# Substitutions in a nanobody against PRTRC system protein C

The target is PRTRC system protein C from Mucilaginibacter: MKVNILKRVFLHKENGQDIRLTDPNEAFTIADVQHFYAGTYPVLTNAKIIGPDIRDDEMQYRFESTMGTKG

The starting nanobody, numbered sequentially along its chain: QVQLQESGGGLVQAGGSLRLSCAASGTIGSLYIRGWYRQAPGKERELVASIDGNGYTYYADSVKGRFTISRDNAKNTVYLQMNSLKPEDTAVYYCAVHDFVIDRGGYKHTYWGQGTQVTVSS

Backbone model:
């Protein structure tokens, strides 16, 4: 019997807006995903990983960086 | 469009080595992953190794220490060096390019090669 697996989606907040990052590969660990996107979004290099939250039929992970929270 | 051509497959005895090549033609975007997948009869296709545009590599646990992915950007080619081959490595090997466009809410498009057979005899 197969169980439907919810898609992983990765969220990164920039300038008050969530950026949705598609899962590069289901075989990647969360740390692998973080490393992949850190090449485009360097602030993610040391971001915390929050989740998963199951919302909108997705398994949502959030990258939380310290730069996005400071005034 | 991207077209991919694998080469280097064949028959080899356990403990042996093979080097697979995957040449790409066409234009790949700025955010991408190039990878090797394999599919044995009756099994699902699985990621074996990948390398992204920044040089970051991924390896499946079953091949770590035995397989090495590398690239030659001048030839638009990725390679899979497969050492210490085991019968369990027998499969059709496919190269792939995952091309990512994130300026419109995230988009991945995947290009596949035709596959090359690797057979490891005991």
């Amino acid at each position: 019997m197969k169980v439907n697996i919810l898609k992983r989606v990765f969220l990164h907040k920039e300038n008050g807006q969530d950026i949705r990052l598609t899962d590069p590969n289901e075989a990647f660990t969360i740390a692998d995903v973080q490393h992949f996107y850190a090449g485009t979004y360097p602030v993610l290099t040391n971001a915390k990983i929050i989740g998963p939250d199951i919302r909108d039929d997705e398994m949502q992970y959030r990258f939380e960086s310290t730069m996005g929270t400071k005034g | 469009q991207v077209q991919l051509q694998e080469s280097g497959g064949g028959l080899v005895q356990a403990g042996g080595s093979l080097r697979l090549s995957c040449a790409a033609s066409g234009t790949i975007g700025s955010l991408y992953i190039r990878g090797w997948y394999r599919q044995a009869p009756g099994k699902e296709r699985e990621l074996v190794a990948s390398i992204d545009g920044n040089g970051y590599t991924y390896y499946a646990d079953s091949v770590k220490g035995r397989f090495t992915i590398s690239r030659d950007n001048a030839k638009n080619t990725v390679y899979l060096q497969m050492n210490s081959l085991k019968p369990e490595d027998t499969a059709v090997y496919y190269c792939a390019v995952h091309d990512f466009v994130i300026d419109r809410g995230g988009y991945k498009h995947t290009y596949w090669g035709q596959g090359t057979q690797v057979t490891v005899s005991s």

All structures here are computed rather than measured, so every effect on binding is a prediction.

## Step 1: F100L

Is predicted binding preserved, improved or reduced following F100L in the nanobody?

Reduced. In the starting design, F100 in CDR3 rests against the target's P24 and F36, while the leucine variant cannot be placed reliably. A flat ring probably suits these nonpolar neighbours better than leucine does. The starting design remains the incumbent, the best so far.

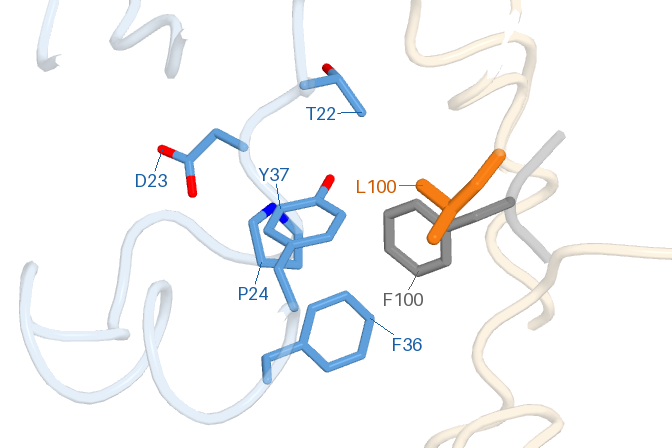
F100L, with the old side chain in gray, the new one in orange, and target residues including P24 and F36 in blue. The close-ups each come from a single predicted structure, whose polar contacts are dashed; the text goes by what most predictions agree on, which may be fewer bonds.

## Step 2: D52I/F100L

Does D52I/F100L gain or lose predicted affinity compared with the incumbent?

It loses a great deal, and the modelled placement is uncertain. D52 in CDR2 normally lies against the target's F36, as F100 does. Since F100L alone costs less, isoleucine seems to add harm, perhaps because its branched shape fits poorly there.

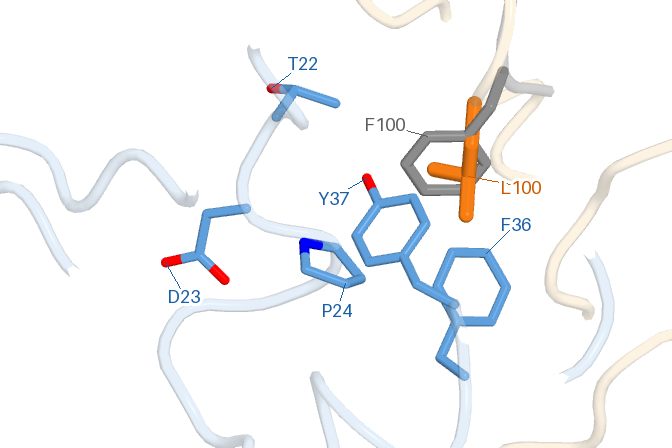
F100L, overlaid on the earlier design's pose, near target residues P24 and F36.

## Step 3: Y32F/Y56F/K108G

Is Y32F/Y56F/K108G expected to be a help, a hindrance or neither for binding?

A major hindrance, with no dependable pose. In the incumbent, Y32 in CDR1 only grazes the target's F36, Y56 in CDR2 hydrogen-bonds to the target's D32 and leans on H35, and K108 in CDR3 bonds to the backbone of the target's P24. Removing the hydroxyls and the lysine side chain may cost polar anchors, though the individual effects cannot be separated.

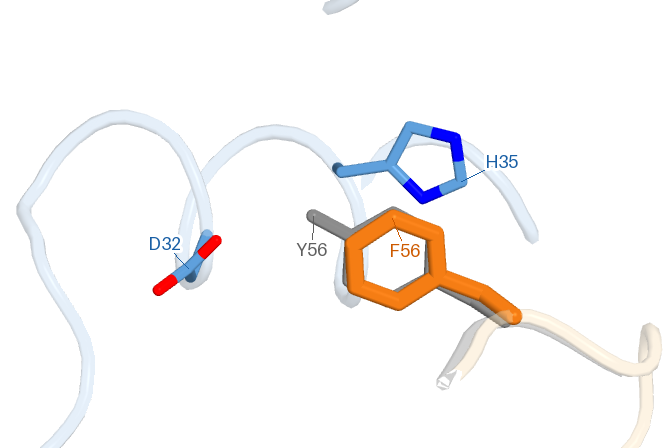
Y56F, overlaid on the earlier design's pose, beside target residues D32 and H35.

## Step 4: Y56L

Does the Y56L variant hold the target more tightly in the model?

Seemingly not; its grip loosens and its position becomes uncertain. Leucine has neither a hydroxyl to offer the target's D32 nor a ring to lay against H35. This single substitution suggests that the helical patch wants more than a hydrophobic side chain.

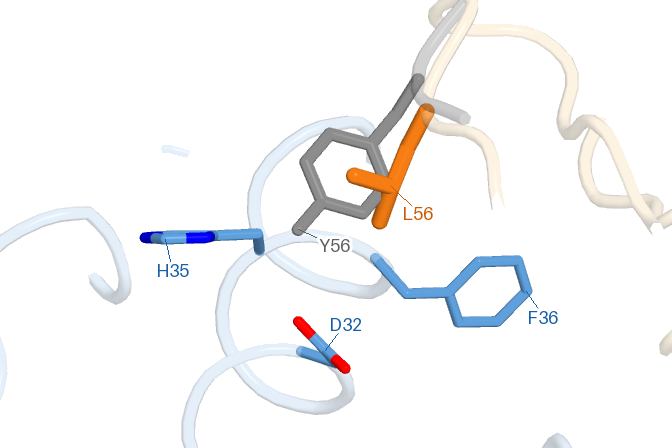
Y56L beside target residues D32, H35 and F36.

## Step 5: G53S/Y58W

Could G53S/Y58W give the nanobody a tighter predicted hold?

Yes, a tighter hold, and this variant becomes the incumbent. Both positions are in CDR2, where residue 53 makes no lasting target contact before or after. W58 keeps the tyrosine's contacts with the target's A27 and F28, but trades a hydrogen bond to the A27 backbone for one to D32. The indole NH suits a carboxylate, although serine could equally be helping by shaping the loop.

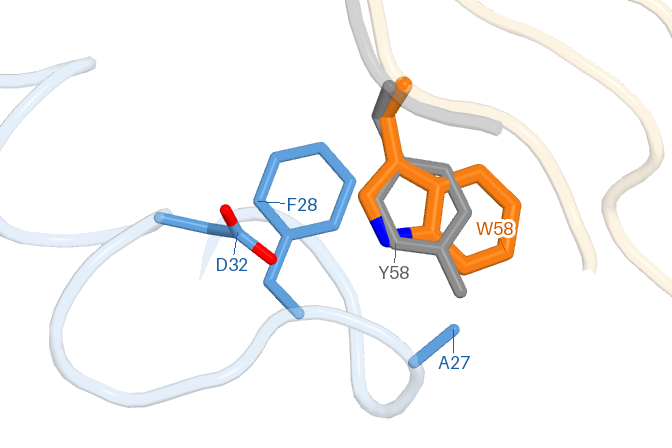
Y58W with target residues A27, F28 and D32.

## Step 6: L31I/W58Y

Is L31I/W58Y bad news for predicted binding?

Yes, it is bad news, and the incumbent stays. Residue 31 in CDR1 meets the target's F36 as either leucine or isoleucine. Y58 still covers the target's A27 and F28 but lacks tryptophan's bond to D32. Either that loss or isoleucine's different branching could be responsible.

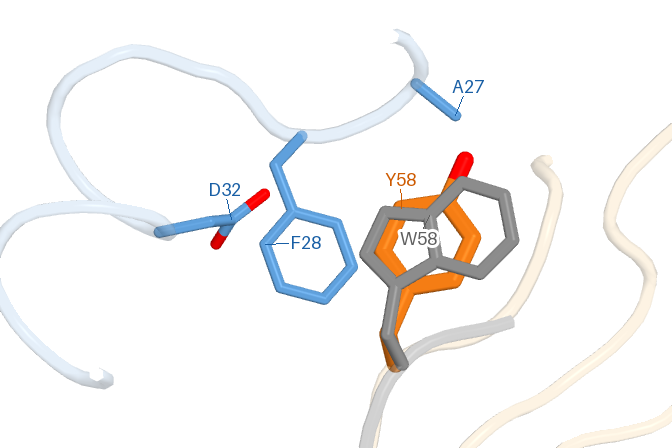
W58Y with target residues A27, F28 and D32.

## Step 7: I33F/Y56N/W58F

Does I33F/Y56N/W58F preserve, improve or reduce predicted binding?

It reduces it. F33 in CDR1 keeps isoleucine's contacts with the target's F28 and F36 and also reaches P24. N56 hydrogen-bonds to the target's H35 instead of D32, and F58 stays against A27 and F28 but has no donor for D32. Leaving that carboxylate without these partners may outweigh the added ring contact.

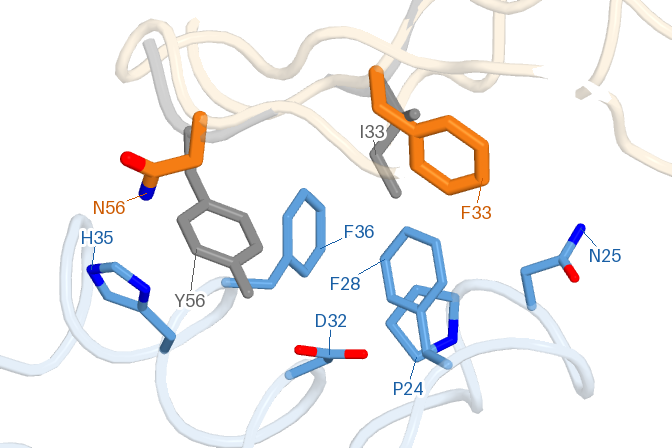
I33F and Y56N among target residues P24, F28, D32, H35 and F36.

## Step 8: F100I/D103G

Does F100I/D103G gain or lose affinity in the model?

Neither; affinity is about conserved, and the incumbent stays. Isoleucine keeps the target's P24 and F36 and exchanges T22 for the target's Y37, while G103 in CDR3 gives up a faint touch on Y41. The nanobody's L47, I102 and K108 settle against the target's A27, L21 and P24, respectively, which may compensate for the missing ring.

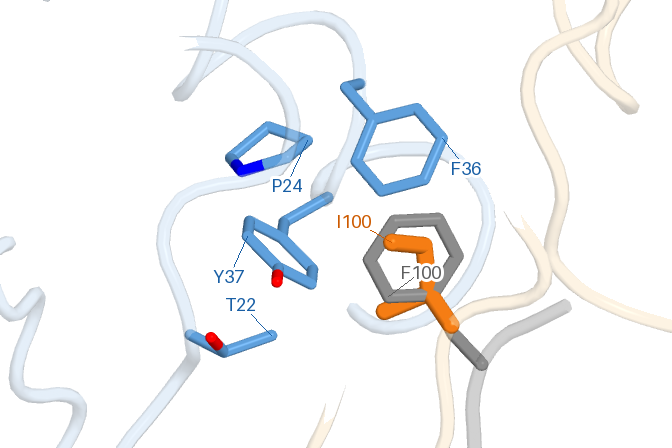
F100I with target residues T22, P24, F36 and Y37.

## Step 9: S50G/D52N/G105M

What is the predicted verdict on S50G/D52N/G105M: help, hindrance or neither?

A severe hindrance, leaving no trustworthy pose. In the incumbent's CDR2, S50 brushes the target's F28 and D52 sits against F36, while G105 in CDR3 skims the target's R20, L21 and T22. Glycine might loosen CDR2, or methionine might crowd the target, but the contacts do not single out a cause.

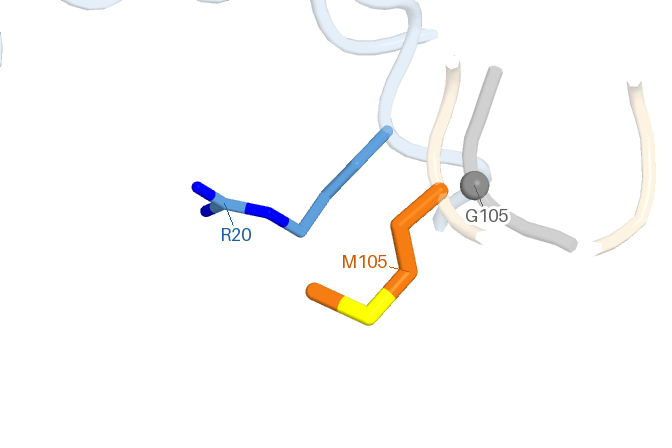
G105M, overlaid on the earlier design's pose, near the target's R20.

## Step 10: H98D

Is the H98D variant predicted to hold on more tightly?

Seemingly yes, and it becomes the incumbent. H98 in CDR3 has no stable target contact, and aspartate only grazes the target's P24. The contacts do not explain the gain, which might come from the added negative charge or an effect on loop shape.

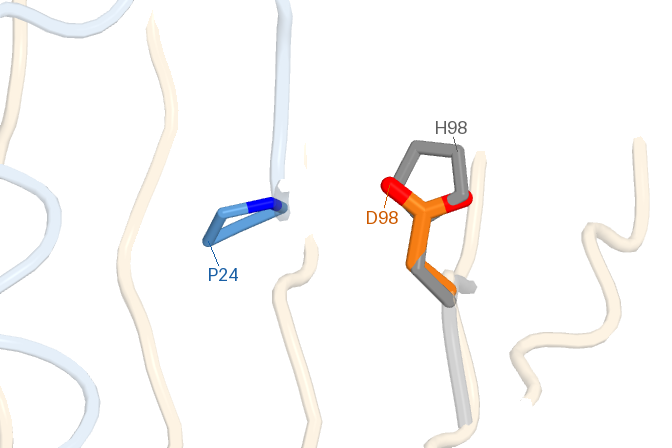
H98D near the target's P24.

## Step 11: D52Y/G105W

Could D52Y/G105W tighten the modelled hold?

No, the hold is much looser. Y52 spreads from the target's F36 onto F28 and H35, and W105, like glycine, hardly reaches R20. The nanobody's W58 gains packing against the target's D32, but Y56 loses its bond to that residue, and N54 in CDR2 loses one to the F36 backbone. The bulk at position 52 may displace these polar neighbours.

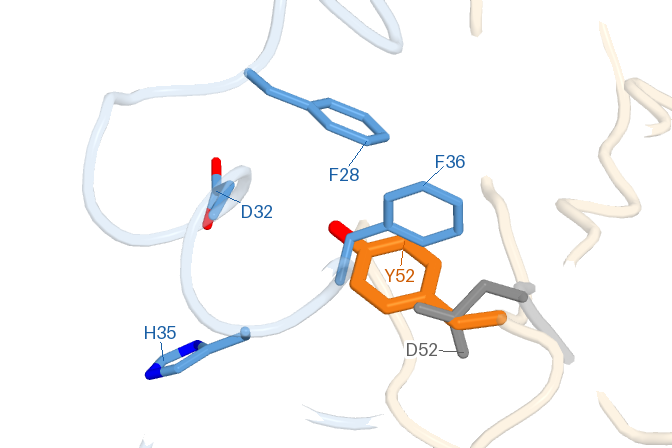
D52Y among target residues F28, D32, H35 and F36.

## Step 12: L31P/S50G/N54Y

Does L31P/S50G/N54Y spell trouble for predicted binding?

Yes, serious trouble, and no reliable pose emerges. The incumbent's L31 lies against the target's F36 and Y37, S50 lightly meets F28, and N54 bonds to the F36 backbone. Proline restricts a loop, glycine frees one, and tyrosine replaces a compact amide with a large ring. Any of these could disturb the fit around the target's helix.

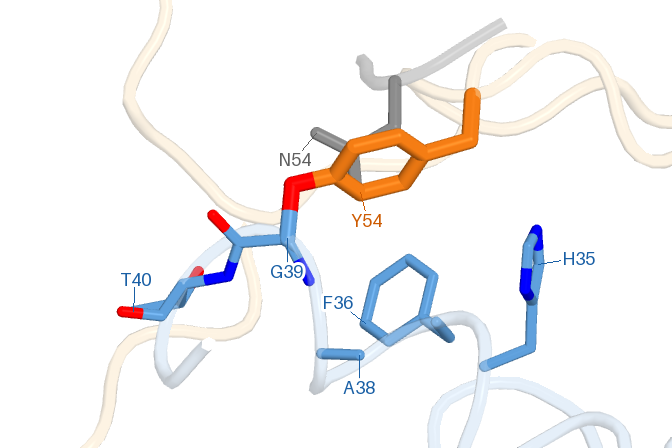
N54Y near target residues H35, F36 and G39.

## Step 13: I33L/G105D/G106S

Following I33L/G105D/G106S, is predicted binding preserved, improved or reduced?

Improved, and this variant becomes the incumbent. L33 keeps the target's F28 and F36 but lets go of P24. In CDR3, where the glycines only skimmed the target, D105 forms a salt bridge with the target's R20, and S106 and R104 hydrogen-bond to its backbone.

The nanobody's L47 and I102 also gain contact with the target's N25 and Y37, respectively, while N54 loses its bond to F36. Pairing with both the charge and the exposed backbone of a strand residue plausibly drives the gain, though no substitution is tested alone.

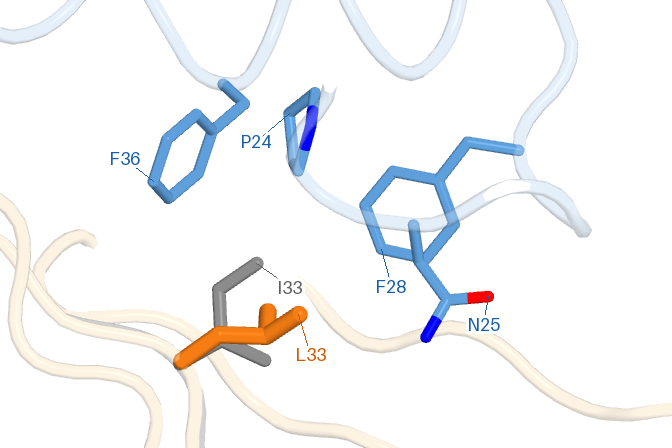
I33L with target residues P24, N25, F28 and F36.

## Step 14: Y32I/R104S/D105R

Is Y32I/R104S/D105R expected to gain or lose affinity against the incumbent?

It loses heavily. The nanobody's residue 32 remains marginal to the target's F36, but S104 drops the backbone bond to the target's R20, and R105 drops the salt bridge. Bringing a positive charge toward arginine probably helps undo the pairing, and a new bond from S106 to the target's T22 backbone does not compensate.

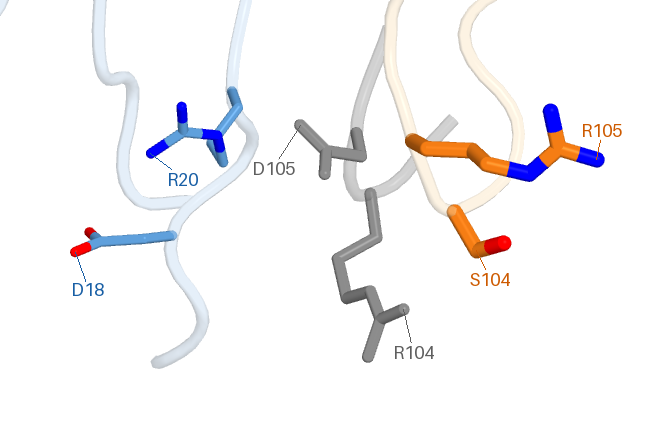
R104S and D105R near target residues D18 and R20.

## Step 15: W58M/D98Y/Y107N

Would W58M/D98Y/Y107N help or hinder binding in the model, or do neither?

It hinders greatly, and the placement is unreliable. Methionine cannot reproduce W58's flat surface against the target's A27, F28 and D32, or its bond to D32. D98 and Y107 in CDR3 only brush the target's P24 and T22, respectively. Still, D98Y removes an aspartate that helped earlier, so position 58 need not bear all the blame.

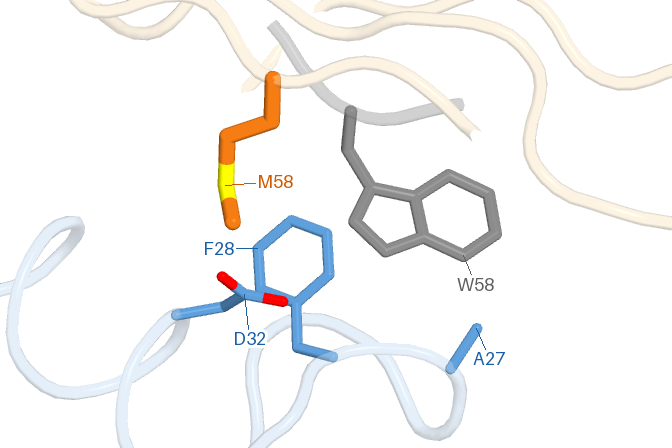
W58M with target residues A27, F28 and D32.

## Step 16: F100V

Does F100V have a firmer predicted grip on the target?

Seemingly not; its grip loosens. Phenylalanine spans the target's T22, P24 and F36, whereas valine reaches only F36. Although the nanobody's S106 gains a bond to the T22 backbone, valine appears too short to fill the space between the target's loop and helix.

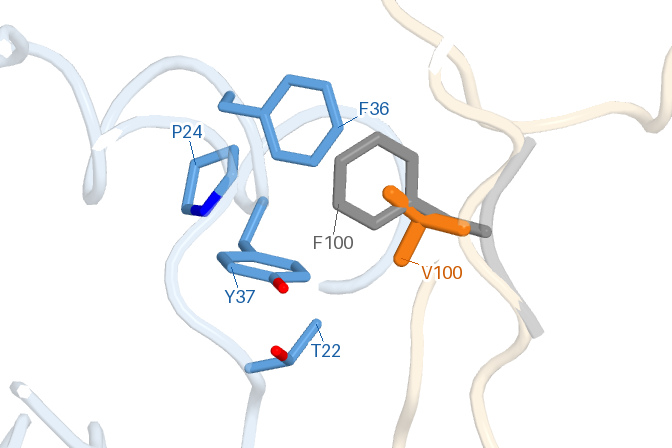
F100V with target residues T22, P24, F36 and Y37.

## Step 17: W58Y

Could W58Y alone produce a tighter predicted hold?

No, the hold stays similar, and the incumbent keeps W58. Tyrosine lies against the target's F28 and D32 but gives up A27 and the hydrogen bond to D32. The framework's L47 shifts from the target's N25 to A27 and F28, perhaps filling the gap. Tryptophan's bond is therefore dispensable here, which cautions against crediting it for step 5.

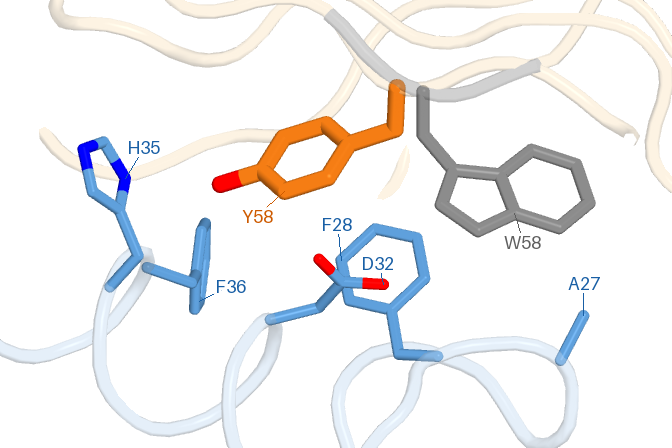
W58Y with target residues A27, F28 and D32.

## Step 18: Y32S/D52R/F100V

Is Y32S/D52R/F100V unwelcome news for modelled binding?

Yes, very unwelcome. S32, like tyrosine, scarcely meets the target's F36. R52 adds packing and hydrogen bonds around the target's H35 and F36, while V100 trades T22 and P24 for the target's Y37, and K108 settles against P24. However, R104 and D105 both lose their links to the target's R20. That loss may explain why the drop exceeds that of F100V alone.

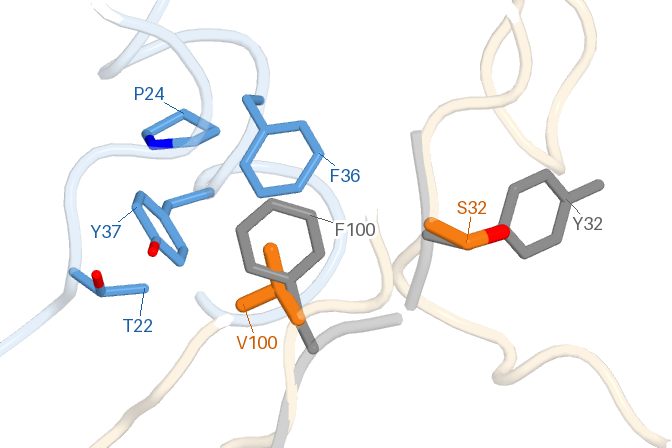
F100V and Y32S with target residues T22, P24, F36 and Y37.

## Step 19: N54D

Is predicted binding preserved, improved or reduced by N54D?

Sharply reduced. N54 lightly touches the target's F36 and G39, and aspartate keeps only the touch on G39. The pose shifts, and the nanobody's F100 loses the target's T22. Such faint contacts hardly explain so large an effect, but a carboxylate may be repelled by backbone carbonyls in this part of the helix.

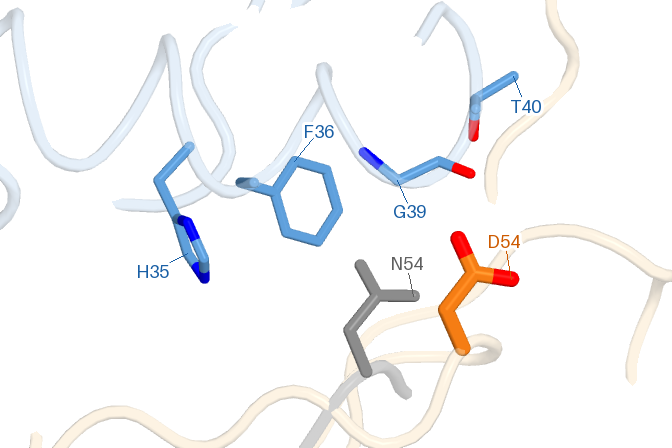
N54D near target residues H35, F36, G39 and T40.

## What this target wants from a binder

The best design comes from step 13 and carries I33L, G53S, Y58W, H98D, G105D and G106S. Its predicted binding is far better than that of the starting design, and its interface is modelled with confidence.

Its sequence is: QVQLQESGGGLVQAGGSLRLSCAASGTIGSLYLRGWYRQAPGKERELVASIDSNGYTWYADSVKGRFTISRDNAKNTVYLQMNSLKPEDTAVYYCAVDDFVIDRDSYKHTYWGQGTQVTVSS

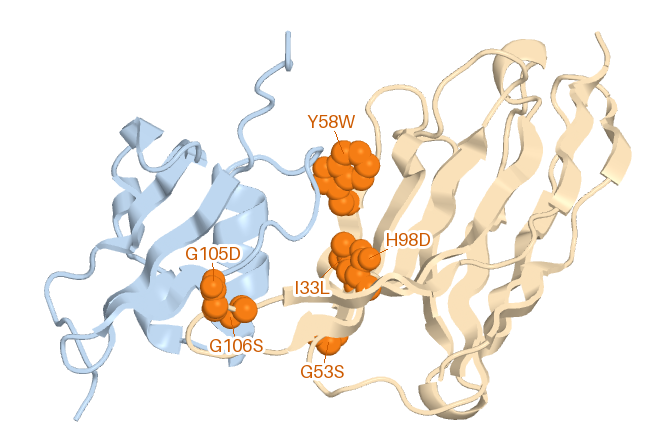
The final complex, with the target in pale blue, the nanobody in pale orange, and side chains that differ from the start as orange spheres.

The predictions favor a nonpolar core around the target's F36, supplied by the nanobody's L31, L33 and F100, with I102 against the target's L21, Y37 and Y41. Position 100 does best with phenylalanine: leucine and valine fall short, and isoleucine keeps pace in its one test, alongside D103G. Position 58 suits tryptophan or tyrosine beside the target's F28 and D32, and position 56 prefers tyrosine to leucine.

Around that core, the models favor well-placed polar groups. D105 complements the target's R20, while R104 and S106 bond to its backbone. K108 bonds to the backbone of the target's P24, and the nanobody's framework Y37 bonds to the target's N25. Aspartate is favored at nanobody position 98, although its contacts do not show why.

The predictions argue against a negative charge at nanobody position 54. Less certainly, because these changes come only in combinations, they disfavor replacing D52, putting glycine at 50, or placing a bulky or positive side chain at 105. New contacts appear to be of little value when they cost the existing fit around the target's helix or the pairing with R20.